User: The target is a PemK/MazF family toxin from a type II toxin-antitoxin system in Bacillota, possibly just one domain of it. The binder is a nanobody, numbered sequentially along its chain.

Target: MKYDVYGIYLINFKNNTGGELSGNHYAVVLTNIRKECKTFLVAPITSKKPGKKYRNGITINCLKYQQNPTNDKAFIMVDKIREVSKFRVYGDKQYDLDSDDIAKLKESMAKVLNLQ

Starting nanobody: EVQLVESGGGTVQPGGSLRLSCEVSGTIGEHNLFGWDRQAPGKQRELVATIFSNGGTDYADSVKGRFAISRDKDKNTVYLEMNNLKPEDTAVYYCDVDWADPNSWEPEHSWGQGTQVTVSS

Structure prediction before any mutation:
């Protein structure tokens, strides 16, 4: 199955341990270097909730992507980038990040990964 | 609003077979995954089998080759075929579902109340 870098997909994180996210989550695909590789890197997405602080990632506007979002803002968790099996993706690409969010994501990844 | 009702549990001798059913009511998103979990007395709940909306399946090592999960979209029902049952398979079996809400970044969850499977002489 072909996956687009900076596409948003549904991914099954069941059986994760040690403070990892579990259950289904939307995530941004960050790598797809070789088709024969069975894994890729993703950054999970979560809704921003009142009173909660969000660090080491980027904020996106939900109305860019969702028709009737339950929250105005969401957060792409760059500090939670992880390897997942391509088998855990279930369904088609849900969204493409727009160019502004891609630019913000690249800047955040450079900071979090110490590439500056 | 999403409800899961398990059935088909019972008592069976070692080596026997059972077919569990999970009837789903309510509205779930098209992108979903169903699972069967089980919980034996004094033990933690464990994942047994998973079926994704794209038809892919996954199984716990302890049941591979003996159990098969399947789905009938027309009947809105998920099944667990259990063969070559062992006393270690005795547990309450729960059907569950996770599905995408297109207006949220978090999944929705529902569990059934469970059906008892007992494997004894």
């Amino acid at each position: 199955m072909k996956y687009d870098v900076y596409g948003i997909y549904l991914i099954n994180f069941k059986n994760n341990t040690g403070g990892e996210l579990s259950g289904n989550h939307y995530a941004v695909v960050l790598t797809n270097i070789r088709k024969e590789c069975k894994t890729f890197l993703v950054a999970p997405i979560t809704s921003k909730k009142p009173g909660k602080k969000y660090r080491n990632g980027i904020t996106i506007n939900c109305l860019k992507y969702q028709q009737n979002p339950t929250n105005d803002k969401a957060f792409i968790m760059v500090d939670k980038i992880r390897e997942v099996s391509k088998f855990r993706v279930y369904g088609d690409k849900q969204y493409d990040l727009d160019s502004d969010d891609i630019a913000k994501l690249k800047e955040s990844m450079a900071k979090v990964l110490n590439l500056q | 609003e999403v409800q899961l009702v398990e059935s088909g549990g019972g008592t069976v001798q070692p080596g026997g077979s059972l077919r569990l059913s999970c009837e789903v009511s309510g509205t779930i998103g098209e992108h979903n995954l169903f699972g069967w979990d089980r919980q034996a007395p004094g033990k933690q709940r464990e994942l047994v089998a998973t079926i994704f909306s794209n038809g892919g399946t996954d199984y716990a090592d302890s049941v591979k080759g003996r159990f098969a999960i399947s789905r009938d979209k027309d009947k809105n029902t998920v099944y667990l075929e259990m063969n070559n049952l062992k006393p270690e398979d005795t547990a309450v079996y729960y059907c569950d579902v996770d599905w995408a809400d297109p207006n949220s970044w978090e999944p929705e969850h529902s569990w059934g109340q469970g059906t008892q499977v007992t494997v004894s002489s």

What is the site like?

Reply: It includes a hydrophobic patch around the target's Ile8, Tyr26, Ile45, Tyr65 and Tyr95, polar residues such as Asn12, Lys14, Ser47 and Thr70, and the stretch from Phe87 to Asp92. All structures and binding effects here come from computation, so they may be mistaken. Each design is compared with the reference, the best so far, initially the starting nanobody.

User: What do Ala100Leu, Pro102Met and Asn103Leu do in CDR3?

Reply: They are expected to hurt badly. Originally, Ala100 rests on the target's Leu10, Pro102's backbone hydrogen-bonds to target Tyr95, and Asn103 bonds to target Asn68 and Thr70. The altered nanobody cannot be placed reliably, so the cause is unclear.

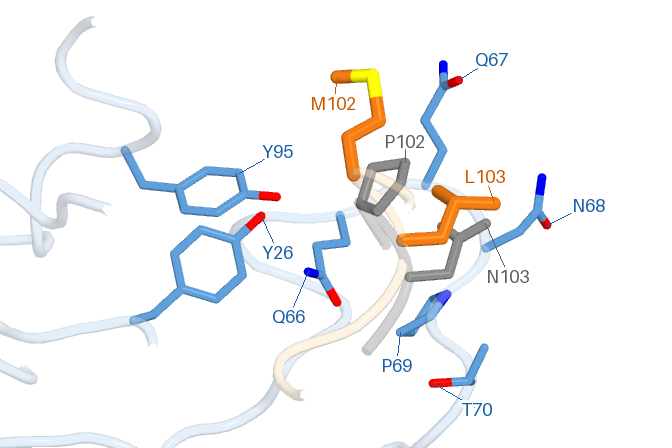
Asn103Leu and Pro102Met near target Asn68, Thr70 and Tyr95, with old side chains gray, new ones orange and target residues blue. Throughout, dashed lines are the polar contacts of just the one model drawn; the description keeps to bonds found in a majority of the models.

User: How about His31Asn in CDR1 and Asp98Ser in CDR3?

Reply: This design is expected to be a stronger binder and becomes the reference. His31 lies against the target's Leu10 and Tyr90, whereas Asn31 meets its Gly91 and hydrogen-bonds to its Asp92 backbone. Position 98 trades a salt bridge with target Lys14 for hydrogen bonds to target Asn24 and Tyr90. Small polar groups seem to suit both spots.

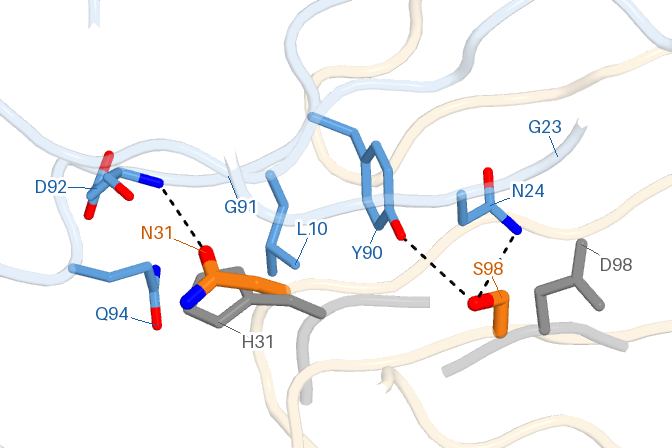
His31Asn and Asp98Ser with target Asn24, Tyr90, Gly91 and Asp92.

User: And Leu33Tyr in CDR1 with Asn103Phe?

Reply: Expect a much weaker binder. Tyr33 keeps leucine's contacts with the target's Asn12 and Tyr90 and reaches its Lys14 and Asn24. However, Phe103 cannot make asparagine's hydrogen bond to the target's Asn68 backbone, and binder Trp105 loses touch with target Thr46 and Ser47, suggesting a disturbed loop.

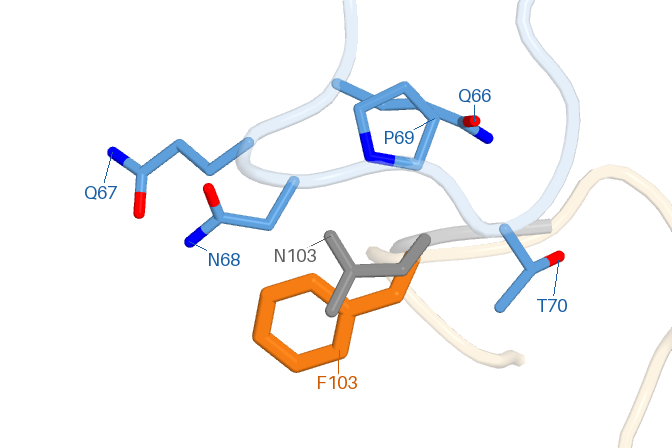
Asn103Phe with target Gln66 through Thr70.

User: What about Asn31Gly with Asp58Tyr in CDR2?

Reply: The pair is expected to hurt. Glycine has no side chain to bond with the target's Asp92 backbone, and neutral tyrosine gives up Asp58's salt bridge to target Arg88. Either loss could matter.

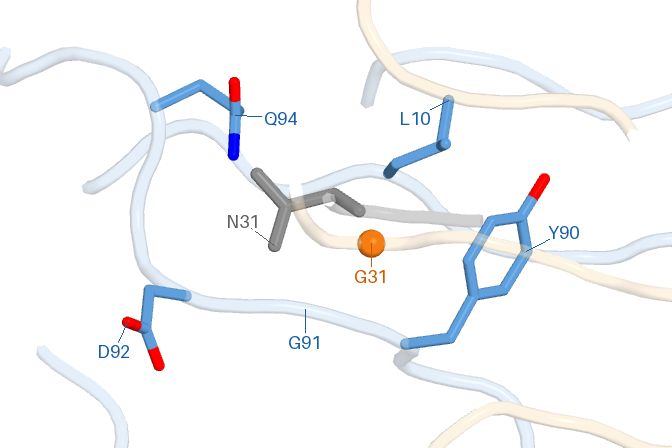
Asn31Gly with target Tyr90, Gly91 and Asp92.

User: How do Trp105Phe and His109Glu in CDR3 fare?

Reply: They are expected to help, and this becomes the reference. Phe105 keeps tryptophan's hydrophobic contacts, including the target's Ile8, Tyr26, Ile45 and Tyr95, but no longer presses on its polar Thr46 and Ser47. The smaller ring may fit better. Position 109 only grazes target Asn24 either way, though its contribution cannot be excluded.

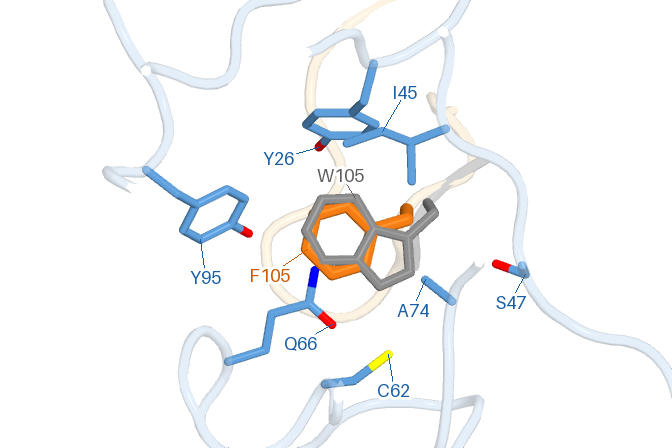
Trp105Phe with target Tyr26, Ile45, Ser47 and Tyr95.

User: What follows from Asn32Ile in CDR1 and Phe105Thr?

Reply: A far weaker binder is expected. Small, polar Thr105 abandons most of the hydrophobic patch and hydrogen-bonds to the target's Ser47, Thr70 and Asn71, probably a poor exchange for a buried ring. Position 32 loses only a faint contact with target Tyr90.

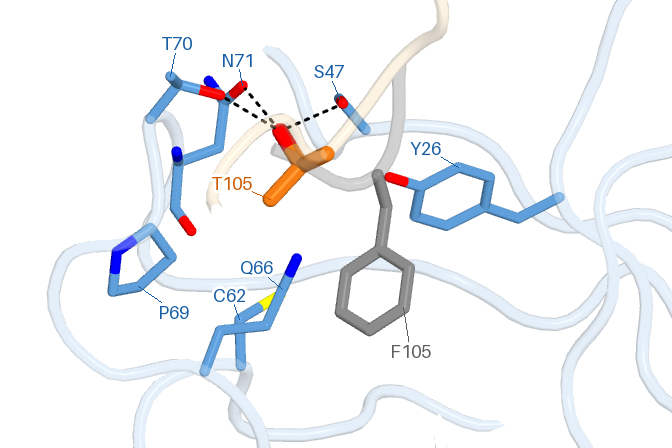
Phe105Thr with target Tyr26, Ser47, Thr70 and Asn71.

User: Suppose we make Phe52Tyr and Asp58Glu in CDR2, plus Glu106Asp in CDR3?

Reply: Together they are expected to help, giving a new reference. Tyr52 retains the ring's packing and adds a hydrogen bond to the target's Asn12. The longer Glu58 keeps the salt bridge to target Arg88 while also lying against it and Phe87. Asp106 still bonds to target Thr46 and Ser47 and gains a salt bridge to Lys49. Any of these could contribute.

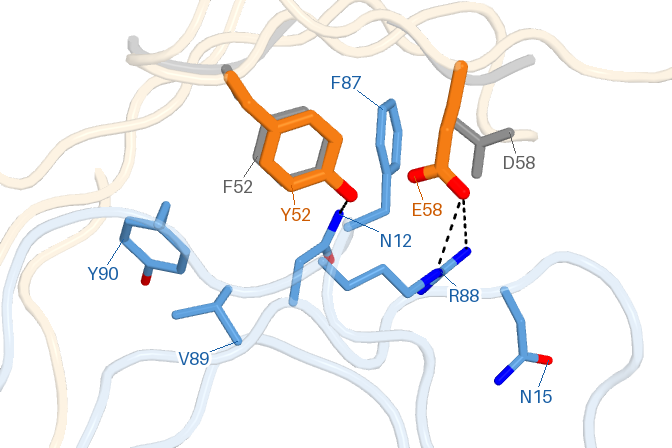
Phe52Tyr and Asp58Glu with target Asn12, Phe87 and Arg88.

User: What happens with Leu33His and Asn103Arg?

Reply: This design is expected to be a weaker binder. His33 adds a hydrogen bond to the target's Asn24. Arg103 keeps the backbone bonds to target Thr70 but loses Asn68, perhaps because it is too long. The binder's framework Leu47 also loses a backbone bond to target Asn16.

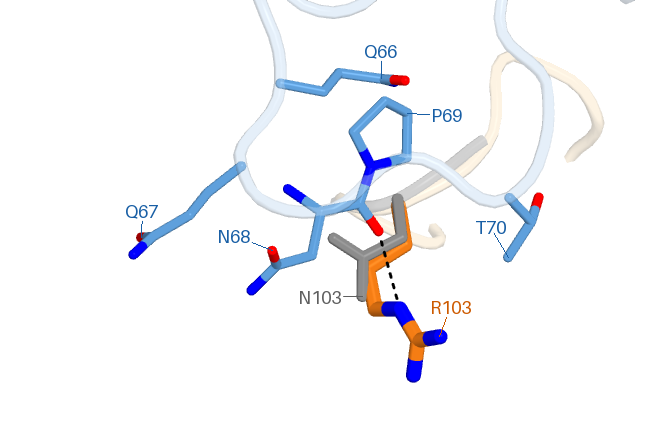
Asn103Arg with target Asn68, Pro69 and Thr70.

User: And Ser98Ala with Ser104Tyr, both in CDR3?

Reply: These are expected to hurt. Alanine lacks the hydroxyl that links Ser98 to the target's Asn24 and Tyr90. Bulky Tyr104 leans on target Thr70, and the backbone bond from this position to target Gln66 disappears. Both serines may be useful.

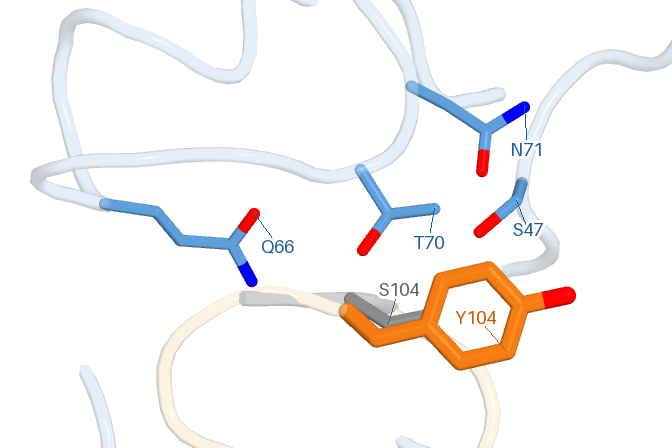
Ser104Tyr with target Ser47, Gln66 and Thr70.

User: What about Leu33Ile and Glu58Leu?

Reply: A weaker binder is the expected result. Ile33 meets the target's Asn12 and Tyr90 just as leucine does. The visible loss is at position 58, where uncharged leucine forfeits the salt bridge and merely brushes target Arg88.

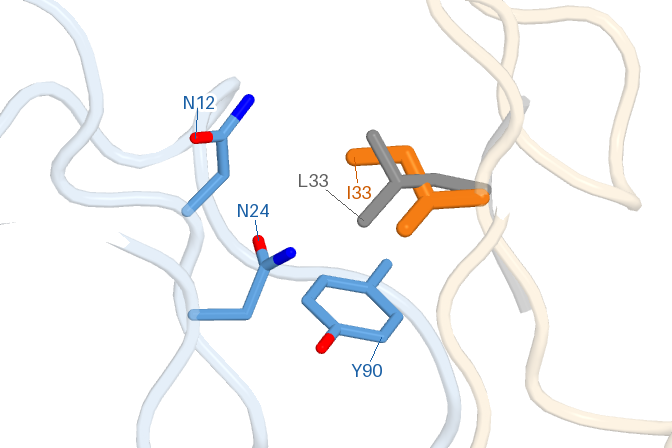
Leu33Ile with target Asn12, Asn24 and Tyr90.

User: How does Leu33Met with Asn103Ser compare?

Reply: It is expected to be a weaker binder than the reference. Met33 reaches further, to the target's Lys14 and Asn24, but binder Asn31 and Leu47 lose their hydrogen bonds. Ser103 keeps the backbone bonds to target Thr70 yet seems too short to reach Asn68.

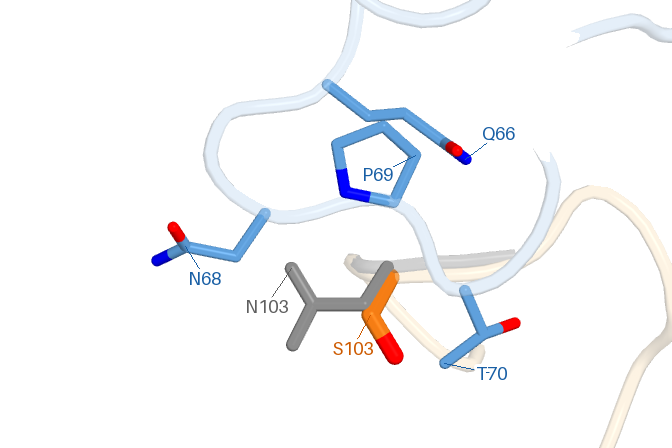
Asn103Ser with target Gln66, Asn68 and Thr70.

User: What if CDR3 takes Asn103Val, Ser104Gly and Phe105Leu?

Reply: That is expected to hurt severely, and no dependable binding arrangement emerges. In the reference, this segment holds the target's Asn68, Thr70, Gln66 and hydrophobic patch. Removing the amide and the ring while adding a flexible glycine may undo it.

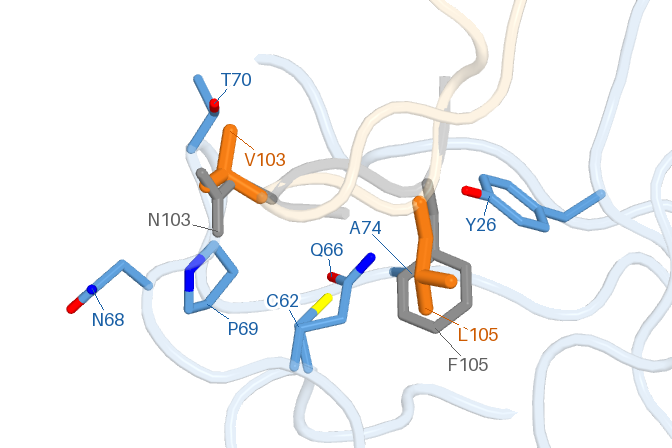
Phe105Leu and Asn103Val with target Tyr26, Asn68, Thr70 and Ala74.

User: And Leu33Thr with Thr57Ser in CDR2?

Reply: This one is expected to be a much weaker binder. The shorter Thr33 still touches the target's Tyr90 but loses its Asn12. Ser57 loses a marginal contact with target Phe87, and binder Glu58 leaves that residue too. Binder Leu47's bond to target Asn16 also goes. Trimming these side chains may loosen this side of the interface.

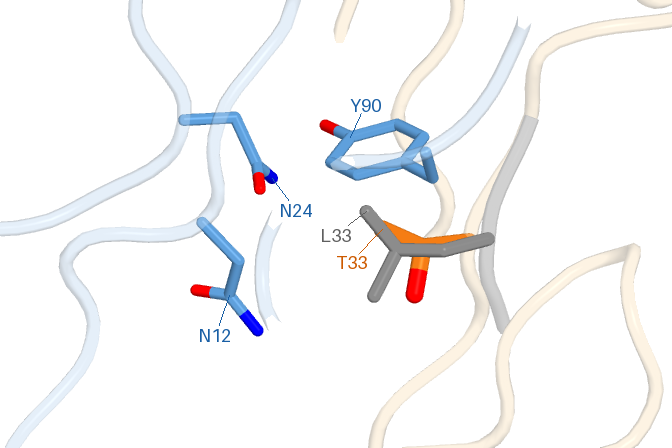
Leu33Thr with target Asn12, Asn24 and Tyr90.

User: What do Thr50Tyr and Tyr52Arg do in CDR2?

Reply: They are expected to hurt considerably. Arg52 bonds to the target's backbone at Phe87 and Val89, but gives up tyrosine's hydrogen bond to target Asn12 and its packing on Asn12 and Arg88. A positive charge near that arginine may be unwelcome. Tyr50 adds bulk with hardly any contact.

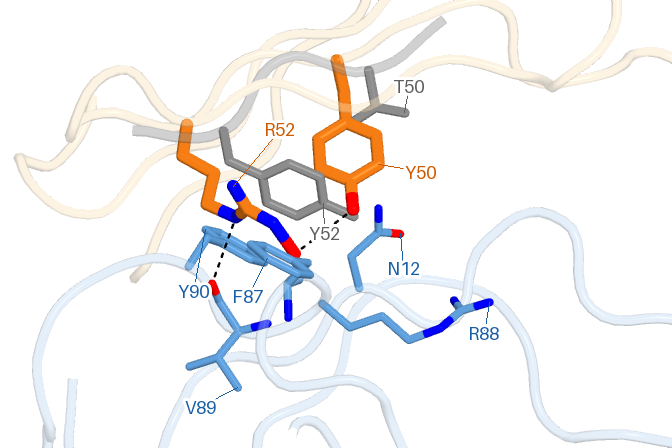
Tyr52Arg and Thr50Tyr with target Asn12, Phe87 and Arg88.

User: How about Leu33Ile with Glu109Phe?

Reply: A much weaker binder is expected. Ile33 again keeps leucine's partners. In the current reference, Glu109 hydrogen-bonds to the target's Asn24, while Phe109 finds no lasting contact. Binder Leu47 also loses its bond to target Asn16. These modest changes do not fully explain so large a drop.

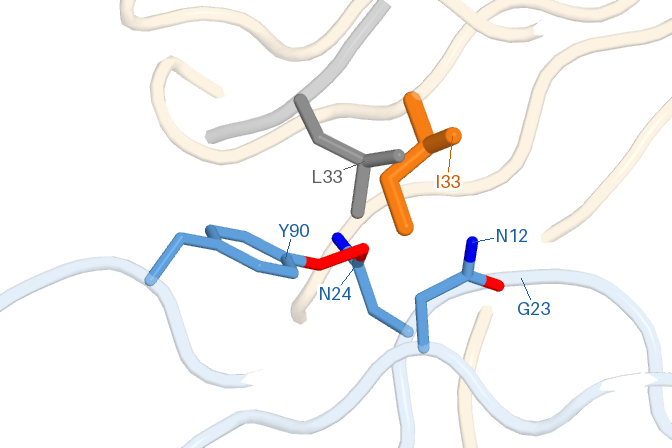
Leu33Ile with target Asn12, Gly23, Asn24 and Tyr90.

User: What about Gly56Arg in CDR2 and Asp101Asn in CDR3?

Reply: The combination is expected to help and becomes the reference. Where glycine scarcely reaches the target's Phe87, Arg56 lies against it and hydrogen-bonds to its backbone, although binder Tyr52 and Glu58 lose some packing. Asn101 keeps the backbone bond to target Tyr26. Arginine's reach is the visible gain, but removing aspartate's charge could also matter.

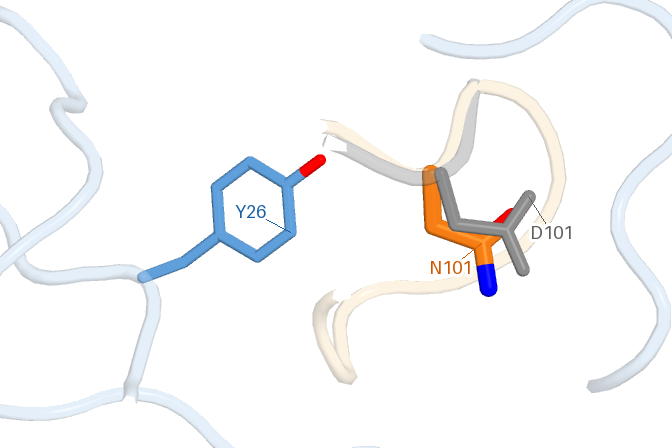
Asp101Asn with target Tyr26.

User: And Ser104Leu with Phe105Gln?

Reply: They are expected to hurt greatly. The loop rearranges: Leu104 takes over much of the hydrophobic patch, dropping serine's hydrogen bond to the target's Ser47, while polar Gln105 turns to Ser47 and the target's Lys73 backbone. Leucine from the neighboring position seems a poor replacement for the ring.

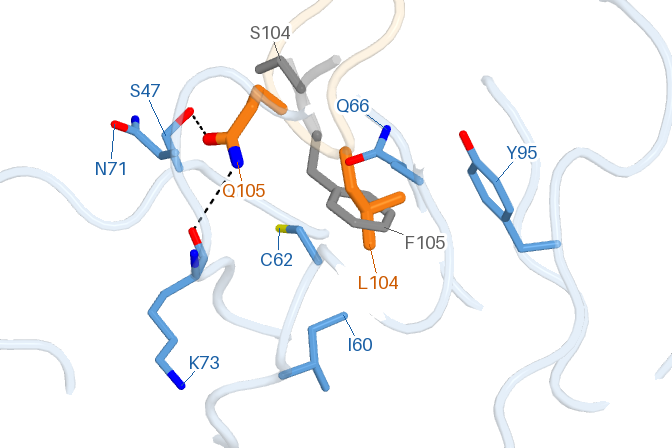
Phe105Gln and Ser104Leu with target Ser47, Cys62, Lys73 and Tyr95.

User: What comes of Tyr52Phe and Asp106Pro?

Reply: The design is expected to be a far weaker binder, with no trustworthy placement on the target. Phe52 lacks the hydroxyl for bonding to target Asn12, but earlier references tolerate it. That casts suspicion on proline, which restricts the backbone and removes the carboxylate with which Asp106 holds target Ser47.

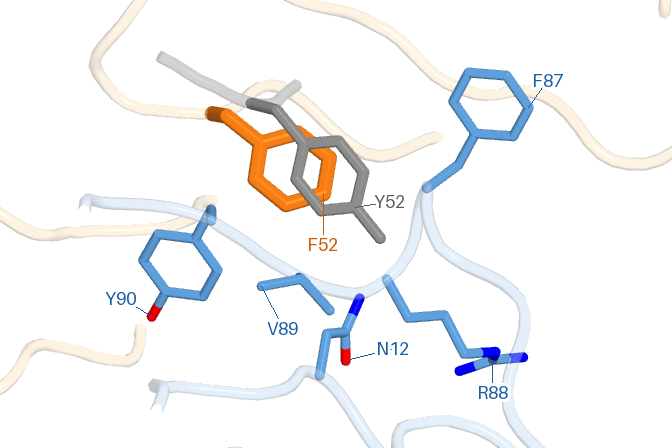
Tyr52Phe with target Asn12, Phe87 and Tyr90.

User: Which design is best overall?

Reply: The one carrying His31Asn, Phe52Tyr, Gly56Arg, Asp58Glu, Asp98Ser, Asp101Asn, Trp105Phe, Glu106Asp and His109Glu. It is expected to be a much stronger binder than the starting nanobody, and its interface is predicted with confidence.

Final nanobody: EVQLVESGGGTVQPGGSLRLSCEVSGTIGENNLFGWDRQAPGKQRELVATIYSNGRTEYADSVKGRFAISRDKDKNTVYLEMNNLKPEDTAVYYCDVSWANPNSFDPEESWGQGTQVTVSS

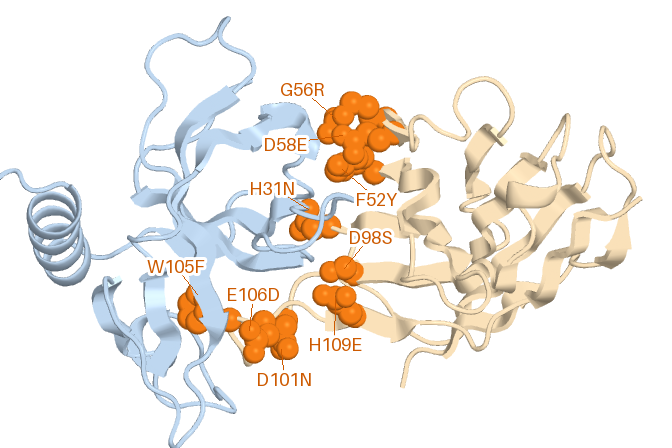
The whole final complex, with the target pale blue, the binder pale orange and side chains that differ from the start as orange spheres.

User: So what does this target want from a binder?

Reply: The predictions favor an aromatic ring at binder position 105, preferably phenylalanine, against the target's hydrophobic patch. Around it they favor compact polar residues: Asn103 by the target's Asn68 and Thr70, Ser104 and Asp106 by its Ser47, and Ser98 by its Tyr90.

In CDR2, they favor Tyr52 bonding to target Asn12, Arg56 against target Phe87, and an acid at position 58 for target Arg88. In CDR1, they favor Asn31 reaching the target's Asp92 backbone and Leu33 against its Asn12 and Tyr90. The binder's Asp96, never varied, supplies a salt bridge to target Lys14.

They disfavor replacing Leu33 or Asn103, putting a polar residue at 105 or proline at 106, and removing the charge at 58. Since substitutions always come in groups, each of these preferences is an inference.